The target is the pyridoxamine 5'-phosphate oxidase-related FMN-binding protein from Archaeoglobaceae, or possibly one domain of it.

Target sequence: MPKLSEILKFFENNCKKDFLVWIASYGKELHLAPVCFVLSREDKLVIAYNFVKKTVENIKKNPKVAVGVAKKVEGGFDGYLVKGRAEIHEKGEFFEEIKEFVEKESGGRRSPKAAIVVYPEKVYSLKPGEGKKRLI

Starting minibinder: SEKDMKAFEELLEMLREMHKEMGISLEIIEEMFLVYVSLAEDNGINVKSFYEKFDKFMEELKKQ

This is the structural model for those sequences.
């Protein structure tokens, strides 16, 4: 079985890829949003908060999240679902890291309001025809 | 609930737009539905009607 850190690298995205990362949240109501500036740090995902206001409002009320990714590969798709808890960081090392990443990758045209830091608790494989398979 | 179904219908419209405009495949749409319903189940939401409505939504997309 792959290590958590290797699975989380699958989510990395500089907003120049042909896939999106999707984050589900539940506060007042369920919401699913696409995001595309994503870093992995060993046992965490760090996601830029640019345009996902409802997601952040939900997380502040209920930290449970689900984060998904699926990519085309030869012969089909590969994908993962991460369930865990999220925190909103408006300062600190994770915020500074995602801010620097977004500013560099966007040529200075974007700057995030915060980092959404996801702490995984359960990880599943998402392969078509196999359904959700628990990995961790 | 009626509020949860309205939120799900908004998701379906977003997925339809992304399929049309960005060429997101039907397989990816299915996987993202799984992300959504997985969190819904963790929060005690009955998702049977979501599955039923999603099946009809996918049938409609396949006809286009």

All structures and binding outcomes described here come from computation, and none has been measured.

## Mutant 1: Leu39→Tyr + Asn43→Gln

Both positions lie on the binder's second helix. Leu39 rests against the target's Ala24, Ser25, Leu30, Lys64 and Val65, while Asn43 leans on target Tyr26 and hydrogen-bonds to Asn62.

The mutant underperforms the starting design in silico. Gln43 keeps the asparagine's partners, and Tyr39 adds hydrogen bonds to the backbone of target Tyr26 and Lys64. However, binder Glu31 loses target Leu126, and binder Val35 loses target Ala66. The larger side chains may gain locally while unseating the rest of the helix.

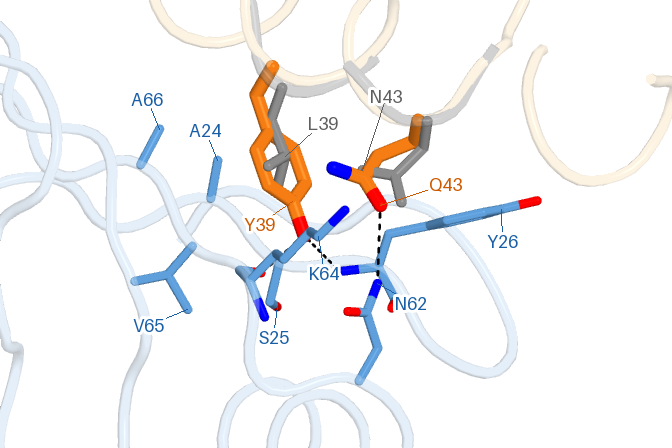
Leu39→Tyr + Asn43→Gln, with old side chains in gray, new ones in orange, and target residues including Tyr26, Asn62 and Lys64 in blue. Dashes in these pictures mark polar contacts in a single prediction; a bond that most other predictions lack is treated as absent in the text.

## Mutant 2: Asp4→Arg + Asn43→Ser

Asp4, on the binder's first helix, only grazes target Tyr26. Asn43 contacts the same ring and bonds to target Asn62.

This pair comes out far behind the starting design in the prediction, with no reliable binding arrangement. Serine may be too short to reach Asn62, although the charge reversal at position 4 could also contribute.

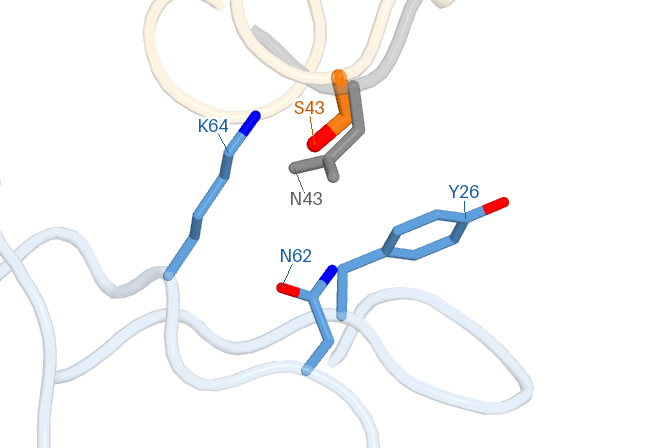
Asn43→Ser laid onto the earlier design's pose, beside target Tyr26, Asn62 and Lys64.

## Mutant 3: Glu27→Gln + Ile28→Leu

Glu27 and Ile28, early in the binder's second helix, both lie against target Phe77.

In silico, the mutant underperforms by a wide margin, and its placement on the target is uncertain. One substitution removes a charge and the other moves a methyl branch. The fit around Phe77 may be sensitive to shape, but no dependable contacts are available to explain the loss.

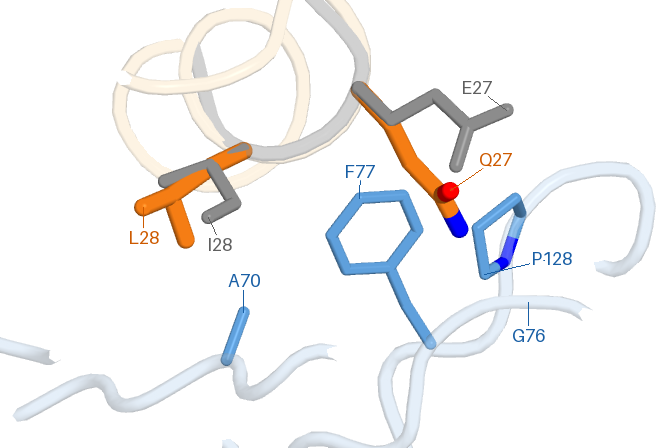
Glu27→Gln + Ile28→Leu superimposed on the earlier pose, near target Ala70, Phe77 and Pro128.

## Mutant 4: Ser25→Asp + Met32→Leu

Binder Ser25, in the loop before the second helix, brushes target Phe77. Binder Met32 sits against target Trp22.

The prediction puts the mutant behind the starting design. Asp25 now makes fuller contact with Phe77, and the new leucine still meets Trp22, so the contacts give no clear cause. Methionine's flexible chain may follow the indole ring better than a branched one does.

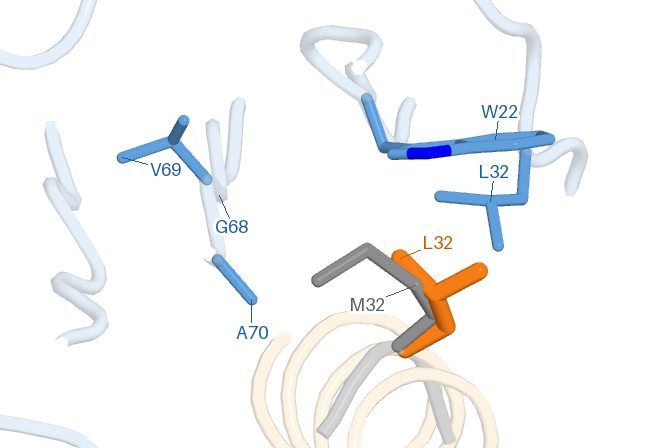
Met32→Leu among target Trp22, Leu32, Gly68 and Ala70.

## Mutant 5: Asp42→Asn + Asn43→Trp

At the end of the binder's second helix, Asp42 forms a salt bridge with target Lys83, and Asn43 engages target Tyr26 and Asn62.

The mutant falls far behind in the prediction, and no trustworthy complex emerges. Neutral Asn42 cannot form a salt bridge, and Trp43 puts a bulky ring in place of a small amide. Either could weaken this polar edge of the interface.

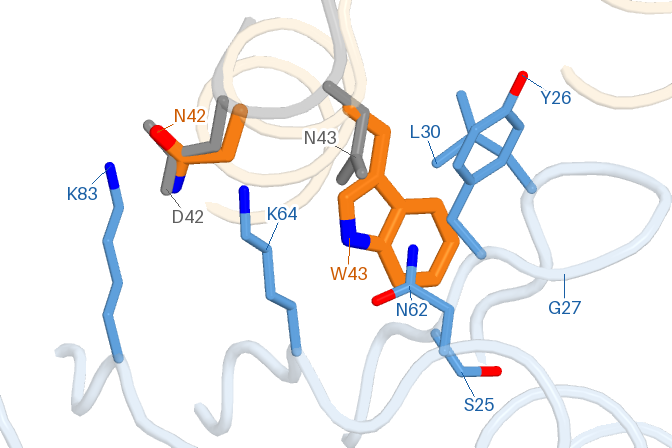
Asp42→Asn + Asn43→Trp laid onto the earlier pose, with target Tyr26, Asn62 and Lys83.

## Mutant 6: Lys3→Tyr + Ile24→Trp

Both binder residues are peripheral. Lys3, on the first helix, skims target Lys28, and Ile24, in the following loop, just reaches target Trp22.

This mutant underperforms the starting design in silico. Tyr3 finds no lasting partner, while Trp24 settles against target Phe19 and Leu20. The added hydrophobic contact does not explain the decline, though housing a large ring may strain the loop.

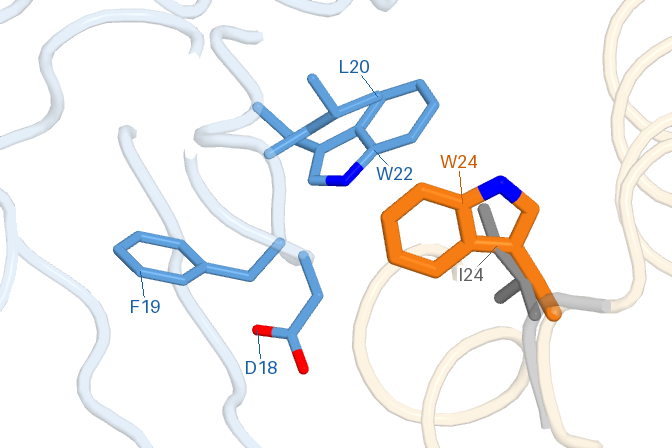
Ile24→Trp beside target Phe19, Leu20 and Trp22.

## Mutant 7: Ser38→Glu + Ala40→Met

On the binder's second helix, Ser38 hydrogen-bonds to target Lys83 and Lys132, and Ala40 abuts target Leu30.

The pair underperforms heavily in silico and cannot be placed with confidence. Glutamate's charge should suit the two lysines, so the likelier difficulty is size. Glu38 may overreach, or Met40 may not fit where a single methyl group meets Leu30.

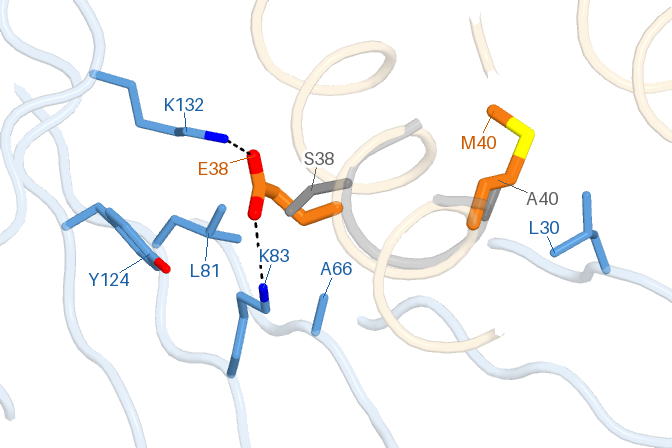
Ser38→Glu + Ala40→Met near target Leu30, Lys83 and Lys132.

## Mutant 8: Ile24→Val + Leu39→Lys

The binder's Ile24 has only a glancing contact with target Trp22. Its Leu39 is enclosed by target Ala24, Ser25, Leu30, Lys64 and Val65.

The result is far behind the starting design in the prediction, without a dependable pose. Lys39 is the more plausible cause, since it brings a positive charge into a largely nonpolar site beside target Lys64. Val24 changes at the same time, so this remains an inference.

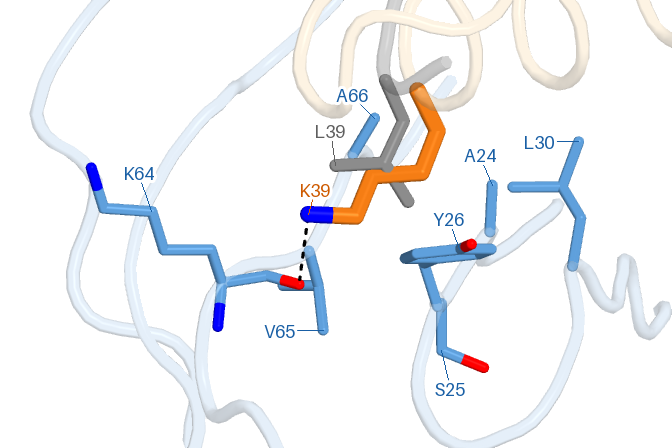
Leu39→Lys with target Ala24, Leu30, Lys64 and Val65.

## Mutant 9: Ile28→Tyr + Ser38→Gln

Binder Ile28 contacts target Phe77, and binder Ser38 bonds to target Lys83 and Lys132.

Here the mutant greatly underperforms in silico, and its binding mode is unresolved. Both replacements are larger than the originals. Tyr28 may fit poorly beside Phe77, as leucine may have done, and Gln38 may hold its polar group too far out for the lysines.

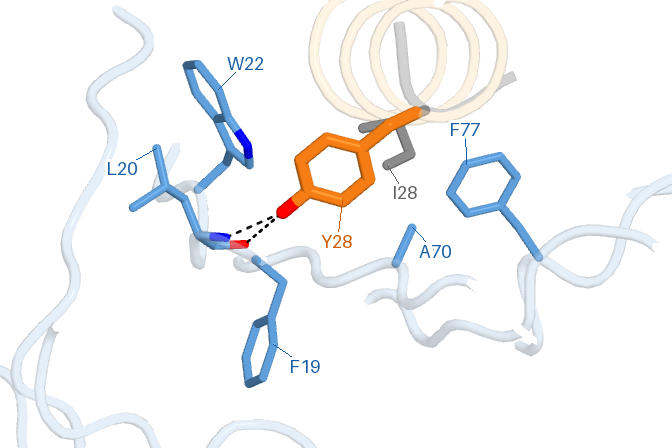
Ile28→Tyr near target Phe19, Trp22, Ala70 and Phe77.

## Mutant 10: Met14→Phe + Ser38→Tyr

Met14, on the binder's first helix, touches target Trp22. Ser38 provides the binder's hydrogen bonds to target Lys83 and Lys132.

In the prediction, the mutant comes out a long way behind, lacking a credible docked structure. Two rigid rings replace a flexible chain and a small hydroxyl group. Crowding at either site could keep the helices from lying against the target.

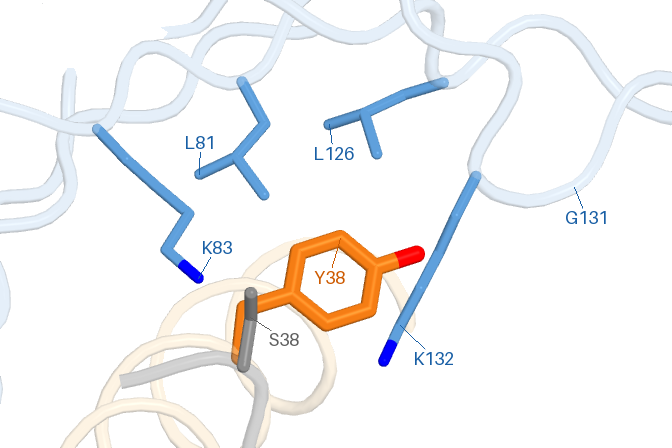
Ser38→Tyr beside target Leu81, Lys83, Leu126 and Lys132.

## Mutant 11: Val35→Lys + Ala40→Arg

Val35, midway along the binder's second helix, covers target Ala66 and Leu81. Ala40 faces target Leu30.

The mutant underperforms severely in silico, with no convincing position on the target. Both substitutions point long, charged side chains at nonpolar surface. Burying them would probably cost their interactions with water and offer little in return.

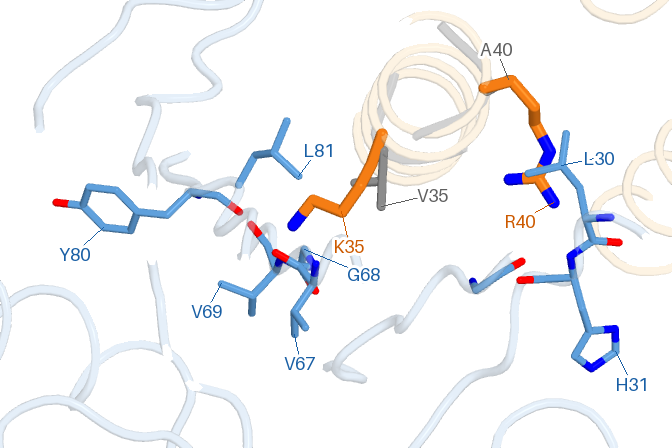
Val35→Lys + Ala40→Arg overlaid on the earlier pose, with target Leu30, Gly68 and Leu81.

## Mutant 12: Ser38→Thr + Ala40→Phe

The binder's Ser38 bonds to target Lys83 and Lys132, and its Ala40 lies close against target Leu30.

This combination lands far behind in the prediction, and its pose is unreliable. Threonine keeps the hydroxyl, although its branching is less favorable in a helix. Phe40 is the bigger change and, like methionine and arginine before it, may demand more room than Leu30 allows.

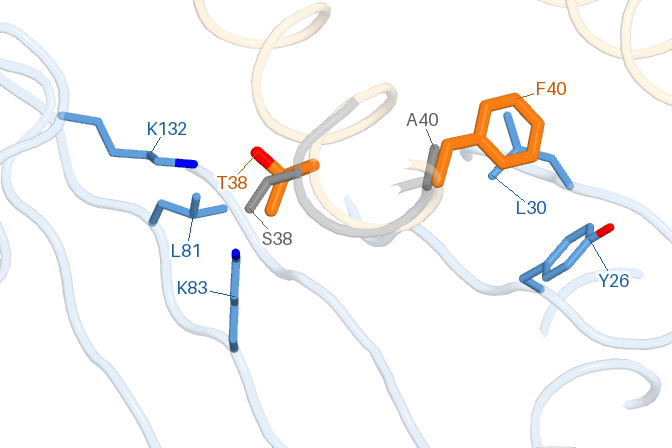
Ser38→Thr + Ala40→Phe with target Tyr26, Leu30, Lys83 and Lys132.

## Mutant 13: Glu27→Tyr + Glu31→Ala

These glutamates sit one turn apart on the binder's second helix. Glu27 lies against target Phe77, and Glu31 against target Leu126.

The mutant outperforms the starting design in silico by a large margin and becomes the running best, so both substitutions carry forward. Tyr27 nestles among target Ala70, Phe77 and Pro128 and hydrogen-bonds to the backbone of Leu126. Ala31 makes only light contact with target Ala70 and Leu126. Elsewhere, binder Met18, Met22 and Ile24 gain contact with target Phe19.

Tyrosine seems well suited here, with a ring for the nonpolar patch and a hydroxyl for the backbone. Alanine may make room for it while removing a second charge from hydrophobic surroundings. The two contributions cannot be separated.

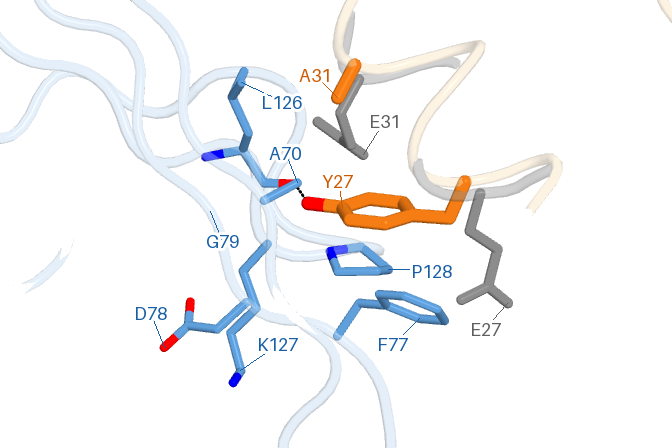
Glu27→Tyr + Glu31→Ala among target Ala70, Phe77, Leu126 and Pro128.

## Mutant 14: Val35→Leu + Asn43→Tyr

In the running best, Val35 contacts target Leu32, Ala66 and Leu81, and Asn43 retains target Tyr26 and Asn62.

The prediction places this mutant far behind the running best. Leu35 spreads onto target Trp22, Val67 and Gly68, while Tyr43 adds target Lys64 and still bonds to Asn62. The binder's contacts with target Phe19 disappear. The extra bulk may shift the helix, but the contacts alone do not account for so large a drop.

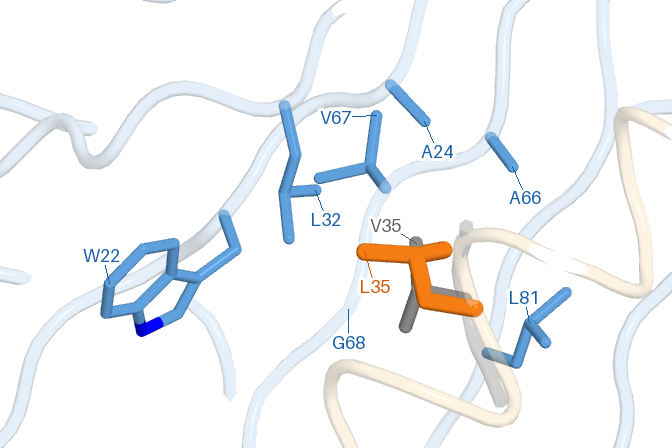
Val35→Leu with target Trp22, Leu32, Ala66, Gly68 and Leu81.

## Mutant 15: Met18→Ile + Met32→Trp

Met18, on the binder's first helix, meets target Phe19. Met32, on the second, rests on target Trp22 and Leu32.

Against the running best, the mutant underperforms sharply in silico. Ile18 and Trp32 each touch target Phe19 and Trp22, but position 32 gives up target Leu32, and binder Ile24 loses target Phe19. As with leucine earlier, a stiffer side chain at position 32 may fit less well than methionine, though Ile18 could share the responsibility.

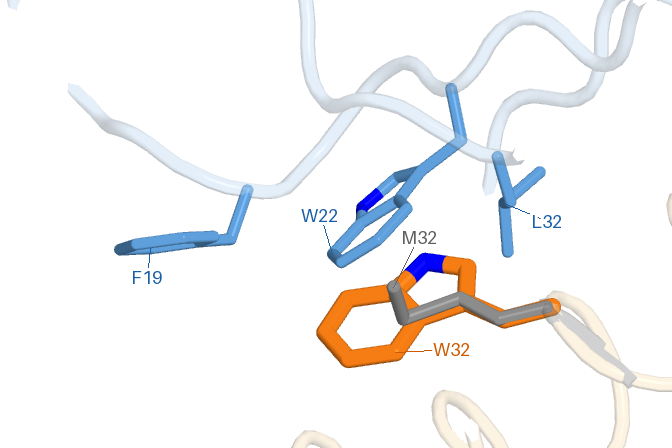
Met32→Trp beside target Phe19, Trp22 and Leu32.

## Mutant 16: Val35→Asp + Asn43→Tyr

Binder Val35 occupies the patch formed by target Leu32, Ala66 and Leu81. Binder Asn43 touches target Tyr26 and bonds to Asn62.

This mutant comes out far behind the running best in the prediction. Asp35 hydrogen-bonds to target Trp22 but leaves Leu32, and Tyr43 bonds to the backbone of target Lys64 instead of Asn62. The first helix loses target Phe19, and its Glu10 approaches the like-charged target Glu29. One hydrogen bond probably cannot repay burying a carboxylate. Tyr43 is shared with mutant 14, however, and could contribute to both losses.

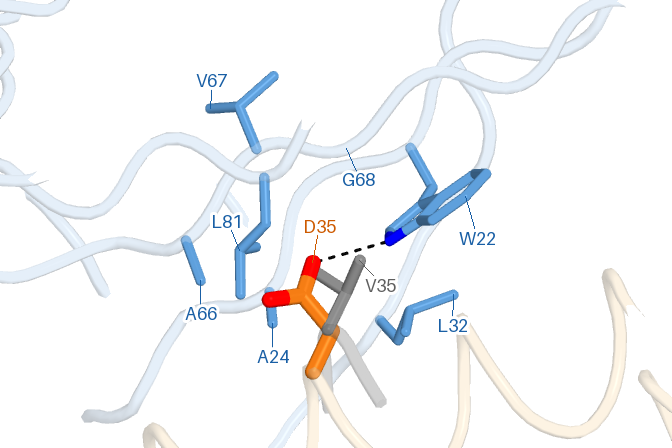
Val35→Asp among target Trp22, Leu32, Ala66 and Leu81.

## Mutant 17: Ala31→Phe + Ser38→Asp

In the running best, Ala31 lightly touches target Ala70 and Leu126, and Ser38 hydrogen-bonds to target Lys83.

The mutant substantially underperforms the running best in silico. Phe31 presses against target Gly68, Val69, Ala70, Gly79 and Leu126. Asp38 contacts target Leu81 and forms salt bridges with Lys83 and Lys132, while the binder's contacts with target Phe19 vanish. The salt bridges look favorable, so suspicion falls on Phe31, whose ring may prop the helix away from the flat, glycine-containing strands.

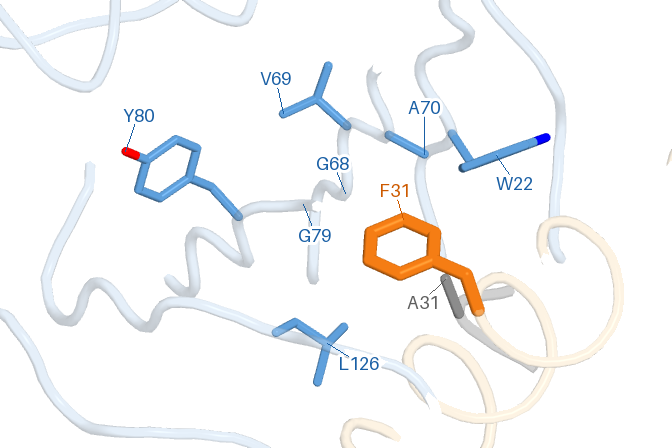
Ala31→Phe against target Gly68, Ala70, Gly79 and Leu126.

## Mutant 18: Ile28→Val + Ala40→Phe

Toward opposite ends of the binder's second helix, Ile28 lies on target Phe77 and Ala40 on target Leu30.

The pair trails far behind the running best in the prediction. The shorter Val28 only skims target Phe19, Ala70 and Phe77. Phe40 reaches target Tyr26 as well as Leu30, but binder Asn43 loses its bond to target Asn62, and binder Ile45 loses target Leu30. The helix seems underfilled at one end and overfilled at the other.

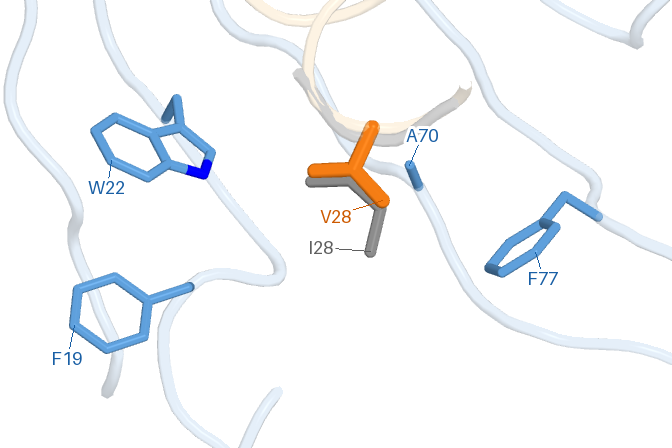
Ile28→Val near target Phe19, Trp22, Ala70 and Phe77.

## Mutant 19: Lys6→Arg + Ser38→Asp

Lys6, on the binder's first helix, has no persistent contact with the target. Binder Ser38 bonds to target Lys83.

The mutant comes out ahead of the running best in the prediction, and both substitutions are kept. Arg6 also stays clear of the target, while Asp38 touches target Leu81 and forms salt bridges with Lys83 and Lys132. Binder Met14 gains target Pro34, and binder Val35 gains target Trp22. The improvement comes despite binder Glu10 nearing target Glu29 and the loss of the Phe19 contacts, which therefore appear dispensable.

A short carboxylate between two lysines is the likeliest source of the gain, although an indirect effect of Arg6 cannot be excluded. Asp38 makes the same contacts in mutant 17, which strengthens the case against Phe31 there.

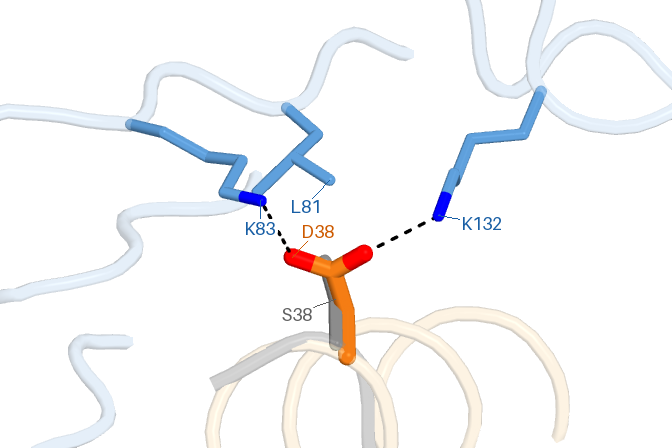
Ser38→Asp with target Leu81, Lys83 and Lys132.

## The resulting design

The best design overall is mutant 19, carrying Lys6→Arg + Glu27→Tyr + Glu31→Ala + Ser38→Asp. It far outperforms the starting design in silico, and its interface is predicted with confidence.

Final sequence: SEKDMRAFEELLEMLREMHKEMGISLYIIEAMFLVYVDLAEDNGINVKSFYEKFDKFMEELKKQ

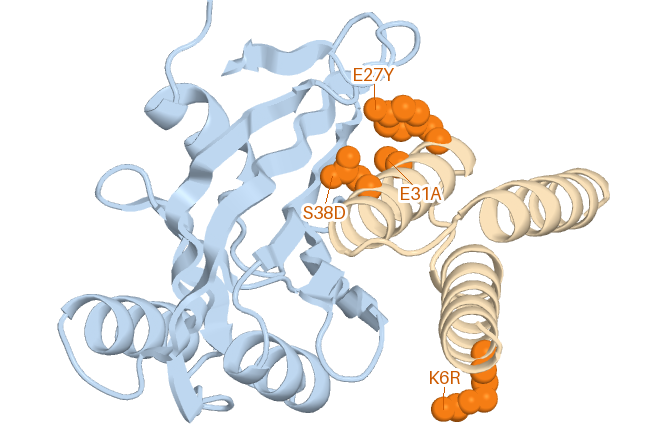
The whole final complex, with the target in pale blue, the binder in pale orange, and side chains that differ from the start as orange spheres.

## What the target wants from a binder

The predictions favor an interface carried by the binder's second helix, with a closely fitted nonpolar middle and polar anchors at each end. At one end, they favor tyrosine at 27, against target Phe77 and Pro128 and bonded to the Leu126 backbone, together with isoleucine at 28 and a small residue at 31. In the middle, binder Met32, Val35, Tyr36, Leu39 and Ala40 cover target Trp22, Ala24, Leu30, Leu32, Ala66 and Leu81, supported by binder Leu11, Met14, Ile45 and Phe50. At the other end, the predictions favor aspartate at 38 for target Lys83 and Lys132, aspartate at 42 for Lys83, and asparagine at 43 for target Tyr26 and Asn62.

They disfavor charges at binder positions 35 and 39, large side chains at 31, 40 and 43, and even modest reshaping at 28 and 32. Because every substitution is tested with a partner, these preferences are inferred from patterns across mutants. Added contacts often accompany a worse prediction, so the favored side chains appear to be those that fit their sites while leaving the whole helix seated.